Side-chain chemistry of a minibinder against antitoxin HipB

This site on the antitoxin HipB from Verrucomicrobiota poses a mixed chemical problem. Its mostly helical surface sets nonpolar side chains, which favor burial, beside lysines and arginines, which need water or an opposite charge. Structures and effects on binding alike come from computation here, and none is measured.

Target sequence: MTYSVDTTVQLRAVLKALRKTRGMSQSELGRLMGVNQKRIAAIEANPGVTSWSQMVRMISALGGRVAVDDASNASGGKVSSSRSKASKAAGASKKQANW

Starting binder, 83 residues: SNYFDYEDLENYIIQGGMSERDAAEIVLRLASSPYSPYDLRIMAKVIHKAAKEIAGAKSESERERLIDKAISDAERAVALANQ

Predicted structure:
Amino acid sequence: MTYSVDTTVQLRAVLKALRKTRGMSQSELGRLMGVNQKRIAAIEANPGVTSWSQMVRMISALGGRVAVDDASNASGGKVSSSRSKASKAAGASKKQANW
Amino acid sequence: SNYFDYEDLENYIIQGGMSERDAAEIVLRLASSPYSPYDLRIMAKVIHKAAKEIAGAKSESERERLIDKAISDAERAVALANQ
């Protein structure tokens, strides 16, 4: 499943939801990343001021991968309005984009 | 208009009777599309009405079906409002 993140508001929501759906506390995520709970709380509160390298580390610790989708060339990409959007909720978060 | 984000939606549907984990799953599925604050407010109201049904699901497949239905209903409500 691929999550489109066009805004910082979406990014914050996706990061917190990924952690919560995995049943993971901020402390547990911190242990995977080698940082304390307060650092995780700070990142989740304002990911827009967090370094990109740390954001990638957090996404990786959550079992995700970052991909860049060129929307101007995304004729074959998913379109949530008219495509089968419901299947995205199946939890299949695999994405074949190379990072 | 008044600001309303995914955390506000999450809190609102939990108040309707949904577990924190189910609410987070719904947020994750909604966050895959760039909904406006206006859209999210509409969706929150629709999903709030389904929260007790989802919480009362007797199986994982029933839970998934009820969540899918609640999201579909919310998307339909947004489409109607934005005509």

Initially, binder D5 and E7 form salt bridges with target R12, and binder E10 with target K20. Binder Y6 covers target V9, Q10 and A13, while binder helix 2 lies across target Y3, V14, A17 and L18. Each step applies mutations to the best binder so far, the incumbent, and they carry forward only if the variant replaces it.

1. R21I+E75F changes a helix 2 arginine that grazes target K20 and G23, and a helix 4 glutamate without stable target contact. The variant comes out about level in the prediction, so the starting design remains the incumbent. I21 only brushes target K20 and T21, and F75 finds no lasting partner, suggesting that little of the added nonpolar surface is buried at the interface.

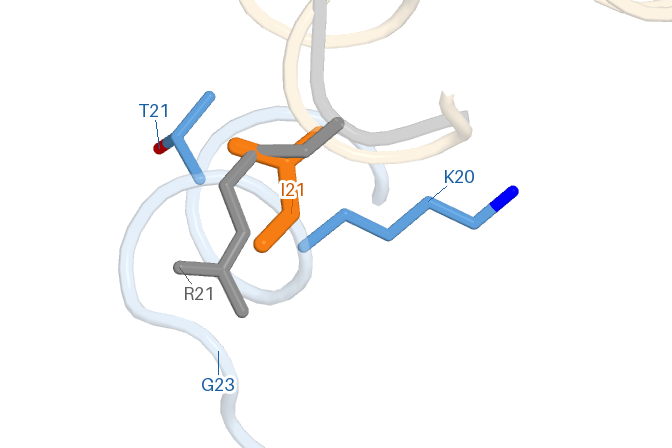
R21I beside target K20, T21 and G23, with the old side chain gray, the new one orange and target residues blue. Only one of the repeated predictions is pictured each time, with dashes for its possible hydrogen bonds; the description keeps to bonds found in a majority of the models.

2. E25K+A31V alters helix 2, where E25 skims target T21 and the A31 backbone hydrogen-bonds to target Q10. This pair comes out far ahead in the prediction and becomes the incumbent. V31 keeps the hydrogen bond and nestles against target Y3, Q10 and V14, while K25 stays peripheral. Binder E20 gains packing and a salt bridge with target K20, and binder S32 hydrogen-bonds to the backbone of target S4. Valine plausibly fills space that alanine leaves empty, although the charge reversal may also contribute.

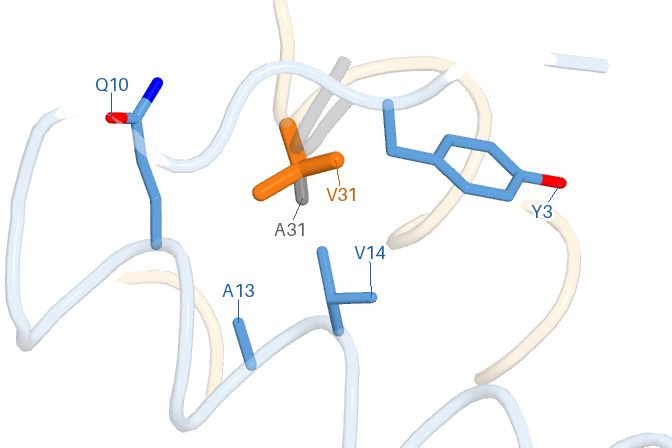
A31V with target Y3, Q10, A13 and V14.

3. R21P+L28S replaces R21, now resting on target T21, and L28, which covers target Y3, V14, A17 and L18. In the prediction it comes out far behind. The binder adopts a different pose, with P21 disengaged and S28 grazing target A45 and N46. Serine probably cannot fill the nonpolar patch, and proline may also distort helix 2.

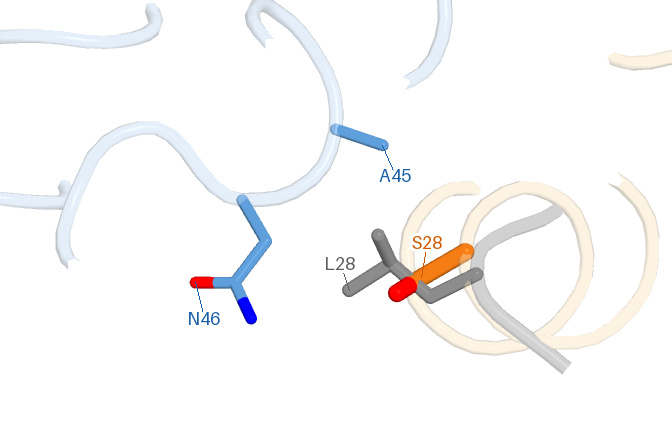
L28S with target A45 and N46, the old binder overlaid on the new pose.

4. D5E+E10Q+E20M changes three acids: loop residue D5 pairs with target R12, while E10 in helix 1 and E20 in helix 2 pair with target K20. The result is far behind in the prediction. In a shifted pose, E5 keeps its salt bridge, but Q10 only brushes target K20 and M20 meets it without a charge. Lost charge pairing at that lysine is the likeliest cost.

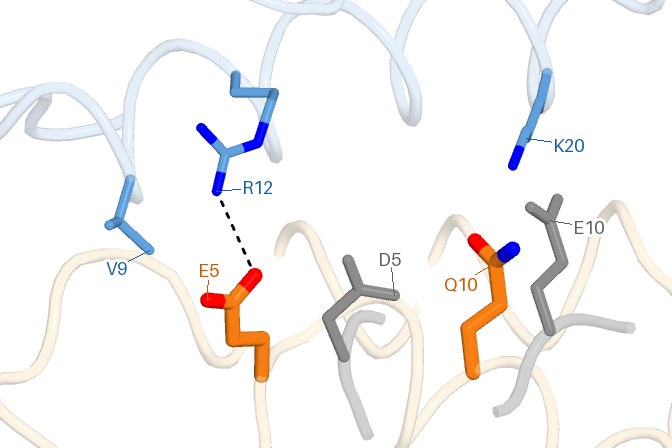
D5E+E10Q with target V9, R12 and K20.

5. Y6I+V31M exchanges the helix 1 tyrosine lying over target V9 and A13, and the valine seated against target Y3, Q10 and V14. The variant comes out behind in the prediction. The pose shifts, I6 hardly reaches target A13, and M31 loses target Y3 and the hydrogen bond to target Q10. Binder D5 loses its salt bridge and S32 its hydrogen bond. New contacts, including binder L28 with target T21, apparently fail to offset the poorer fit.

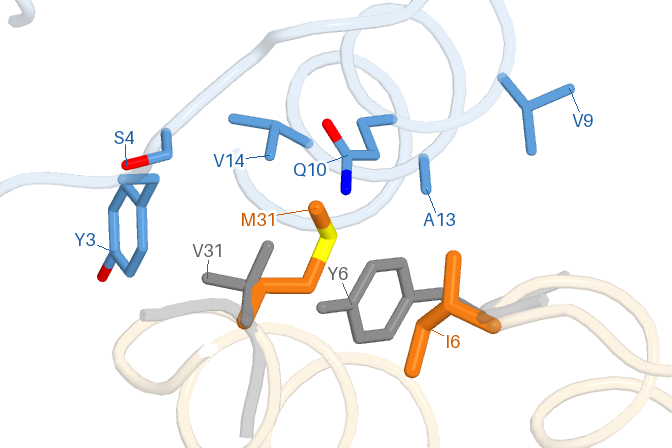
Y6I+V31M with target Y3, V9, Q10, A13 and V14, the old binder overlaid on the new pose.

6. R21G+A24Q removes the side chain against target T21 and enlarges the helix 2 alanine facing target A17. The prediction puts it far behind, and the binder cannot be placed reliably. Glutamine may crowd a close approach between helices, while glycine may loosen helix 2.

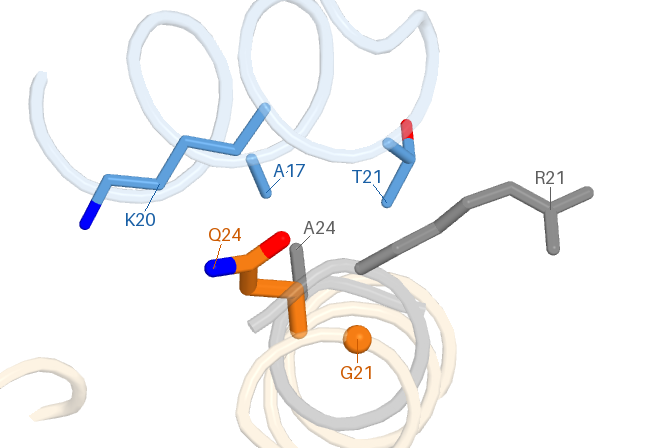
R21G+A24Q with target A17, K20 and T21.

7. A24G+L28R removes the methyl group against target A17 and puts arginine where leucine covers target Y3, V14, A17 and L18. It comes out far behind in the prediction, with no dependable binding geometry. Burying a charge in this nonpolar patch would be costly, and glycine probably sacrifices both packing and helix stability.

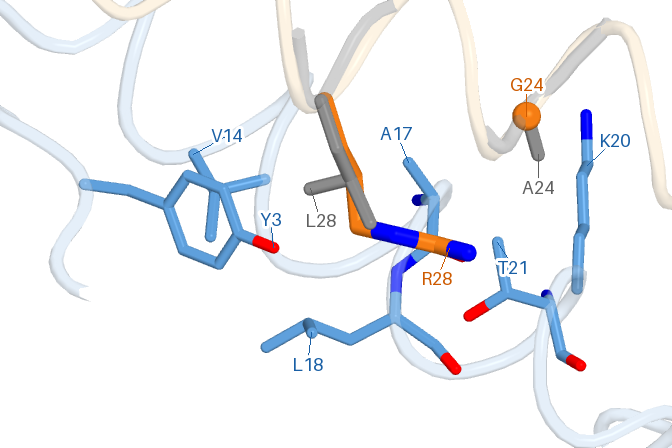
A24G+L28R overlaid on the earlier pose, with target Y3, V14, A17 and L18.

8. Y6I+V31K revisits the tyrosine over target V9 and A13 and the valve-like meeting of V31 with target Y3, Q10 and V14. This combination lands far behind in the prediction, and its placement is uncertain. Step 5 shares Y6I, so the comparison suggests that lysine suits position 31 less well than methionine, perhaps because its charge faces nonpolar surface.

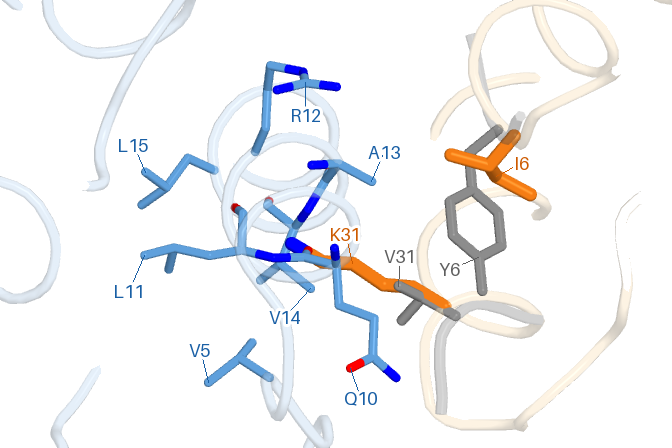
Y6I+V31K overlaid on the earlier pose, with target Q10, A13 and V14 among the residues drawn.

9. E7D+E60K shortens a helix 1 acid, now paired with target K16, and reverses a helix 4 charge that has no regular target partner. The variant comes out ahead in the prediction and takes over as the incumbent. D7 forms salt bridges with both target R12 and K16, while K60 stays unengaged. The shorter acid appears better positioned between the basic residues, though an indirect effect of E60K remains possible.

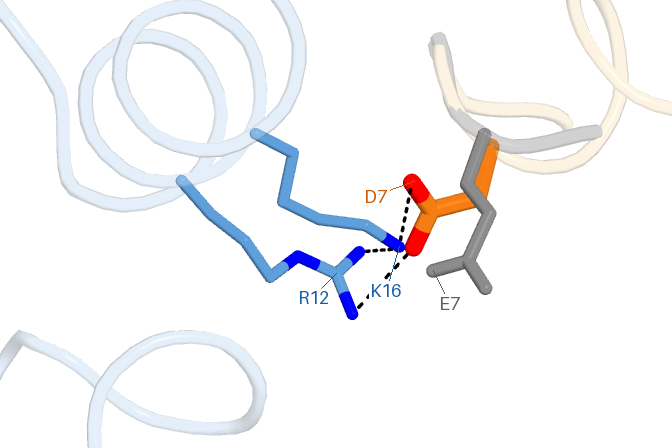
E7D with target R12 and K16, the old binder overlaid on the new pose.

10. L28S+V31K replaces the leucine against target Y3, A17 and L18 and the valine against target Q10 and V14. In the prediction, the pair falls far behind. No trustworthy pose emerges, probably because a small polar residue and a charged one leave helix 2 poorly matched to the nonpolar patch.

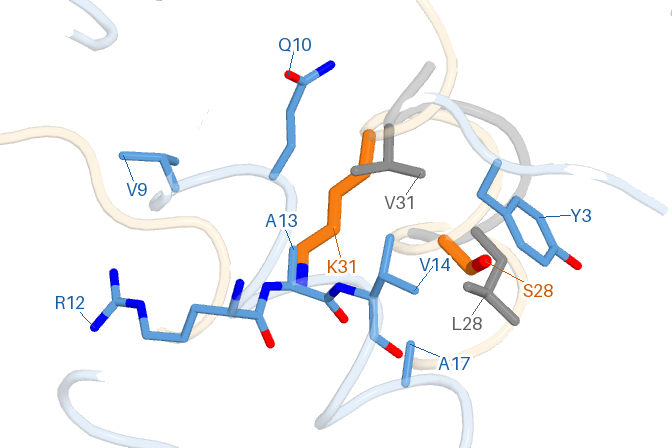
L28S+V31K overlaid on the earlier pose, with target Y3, Q10, V14 and A17.

11. Y6M+P34W+E75L changes the tyrosine on target V9 and A13, along with a loop proline and a helix 4 glutamate that lack persistent target contacts. It comes out far behind in the prediction. The pose shifts, M6 retains target A13 but loses V9, and binder L28 gains target T21. Neither W34 nor L75 engages steadily. Losing the broad aromatic ring is a plausible cause, though the other mutations could affect the fold.

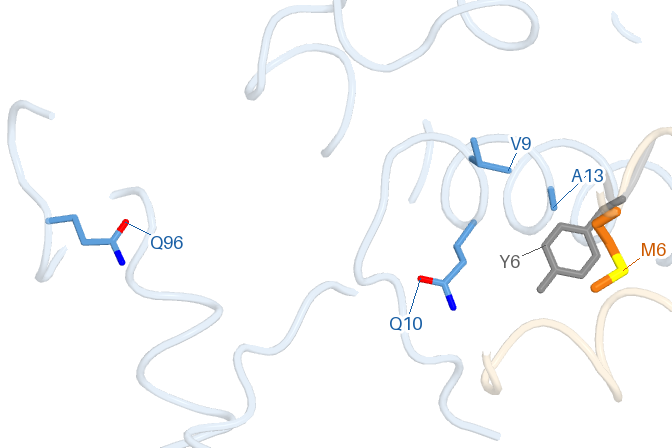
Y6M with target V9, Q10, A13 and Q96.

12. P34K+Y35H alters neighboring loop residues, neither in sustained contact with the target. The prediction is essentially unchanged, and the incumbent stays. K34 and H35 form no lasting contacts either, consistent with little direct role in the interface.

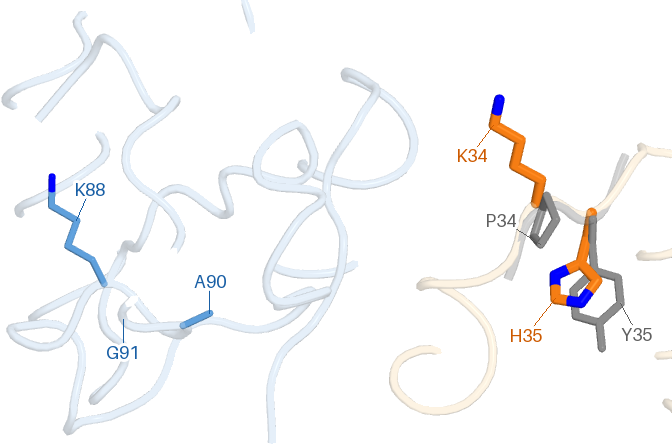
P34K+Y35H with target K88, A90 and G91.

13. Y6G+E10D+A24I removes the ring over target V9 and A13, shortens an acid paired with target K20, and enlarges the alanine against target A17 and K20. Together they come out far behind in the prediction, leaving the binding geometry unresolved. Lost packing, reduced reach toward the lysine and crowding at position 24 could each contribute.

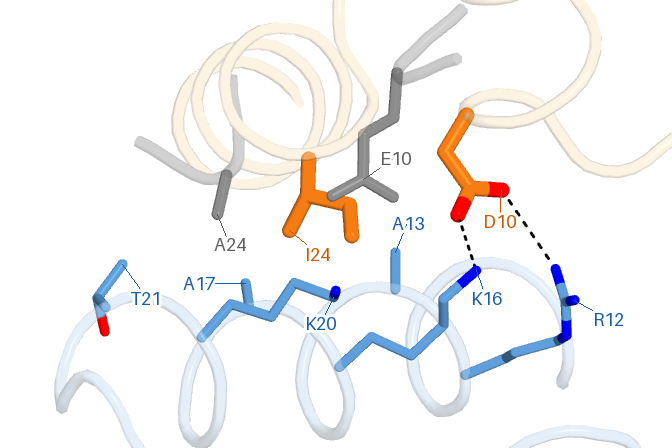
E10D+A24I with target A13, K16, A17 and K20.

14. N11D+V27I+S33T extends the helix 2 valine resting on target A17 and changes two residues currently without stable target contacts, N11 in helix 1 and S33 in a loop. This design comes out ahead in the prediction and is the new incumbent. I27 still meets target A17, while D11 and T33 remain unengaged, so the contacts do not explain the gain. Snugger packing or added negative charge near a basic surface might account for it.

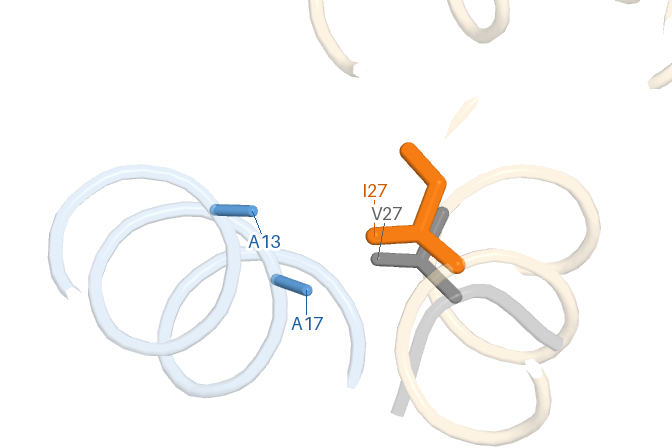
V27I with target A13 and A17.

15. K25R+S32P changes the lysine skimming target T21 and the loop serine that hydrogen-bonds to the backbone of target S4. The prediction places the variant far behind. R25 remains peripheral, P32 only grazes target Y3, and binder V31 loses that tyrosine as the pose shifts. Proline is the likelier cause, since it cannot donate a hydrogen bond and constrains the loop.

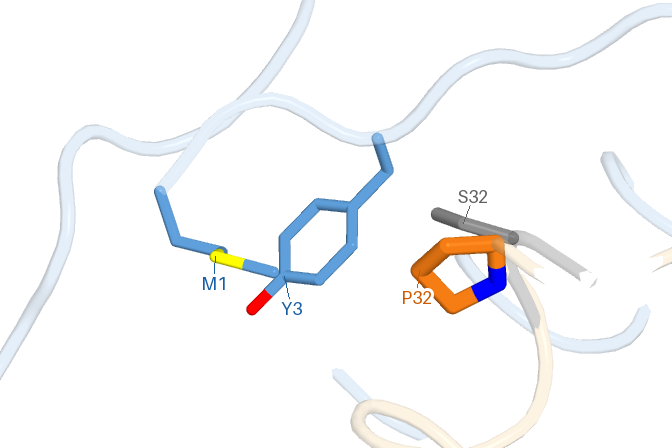
S32P with target M1 and Y3, the old binder overlaid on the new pose.

16. D7P+Y35I replaces the aspartate bridging target R12 and K16 and a loop tyrosine with no consistent target partner. It finishes far behind in the prediction. Neither new residue holds a target contact, and the shifted pose brings binder L28 against target T21. The lost salt bridges probably matter most, perhaps compounded by proline's backbone constraints.

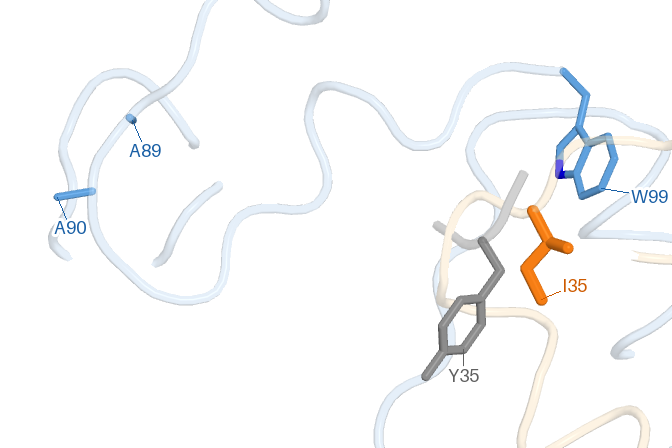
Y35I with target A89, A90 and W99.

17. D7Y+R21E+A24S changes that same bridging aspartate, the arginine on target T21, and the alanine against target A17 and K20. The trio comes out far behind in the prediction, without a credible docked arrangement. Tyrosine cannot replace the aspartate's charge pairing, a likely penalty that cannot be separated from the helix 2 mutations.

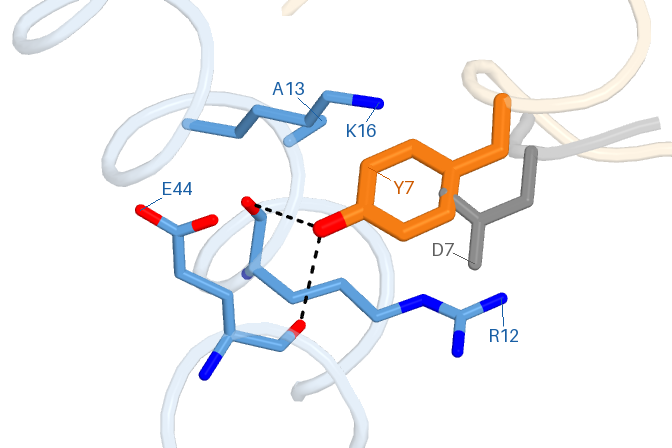
D7Y with target R12, A13, K16 and E44.

18. Y6L+I27Q exchanges the tyrosine over target V9 and A13 and the isoleucine on target A17. In the prediction it comes out far behind. The pose shifts, L6 keeps only target A13, and Q27 makes glancing contact with target A13 and A17. Leucine seems to lack the ring's reach, and a polar amide is probably a poor partner for these alanines.

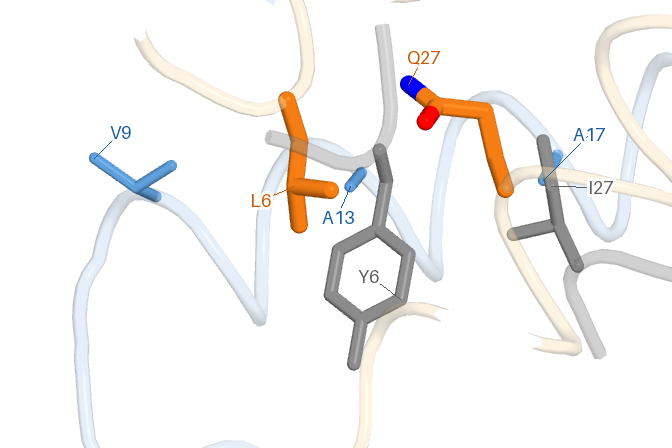
Y6L+I27Q with target V9, A13 and A17.

The best design is the incumbent from step 14, which comes out far ahead of the start in the prediction and has a confidently modelled interface. It carries E7D+N11D+E25K+V27I+A31V+S33T+E60K.

Final sequence: SNYFDYDDLEDYIIQGGMSERDAAKIILRLVSTPYSPYDLRIMAKVIHKAAKEIAGAKSKSERERLIDKAISDAERAVALANQ

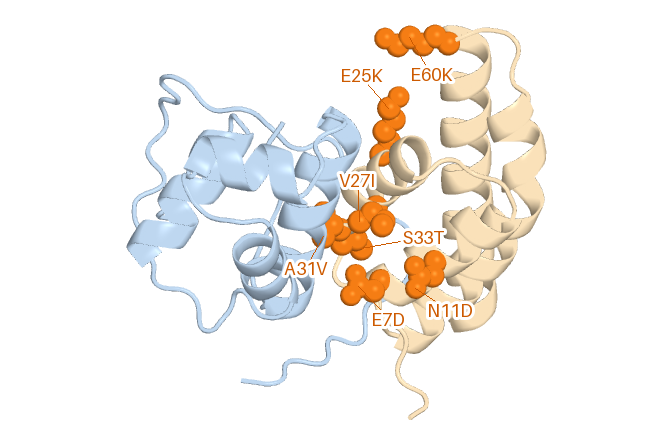
The final complex, with the target pale blue, the binder pale orange and side chains that differ from the start as orange spheres.

Against this target, the predictions favor a closely fitted nonpolar center bordered by acids. On binder helix 2, L28 covers target Y3, V14, A17 and L18, compact V31 fits against target Y3, Q10 and V14, and small A24 and nonpolar I27 meet target A17. Aromatic binder Y6 spans target V9 and A13, and binder S32 supplies a hydrogen bond to the backbone of target S4. Along the basic edge, the favored arrangement pairs binder D5 with target R12, binder D7 with target R12 and K16, and binder E10 and E20 with target K20.

The predictions disfavor designs with polar or charged residues at binder positions 27, 28 or 31, a replacement for A24 or the Y6 ring, neutral residues in place of the acids at 7, 10 and 20, or proline at 7, 21 or 32. Because every step combines mutations, these preferences for individual positions remain inferences.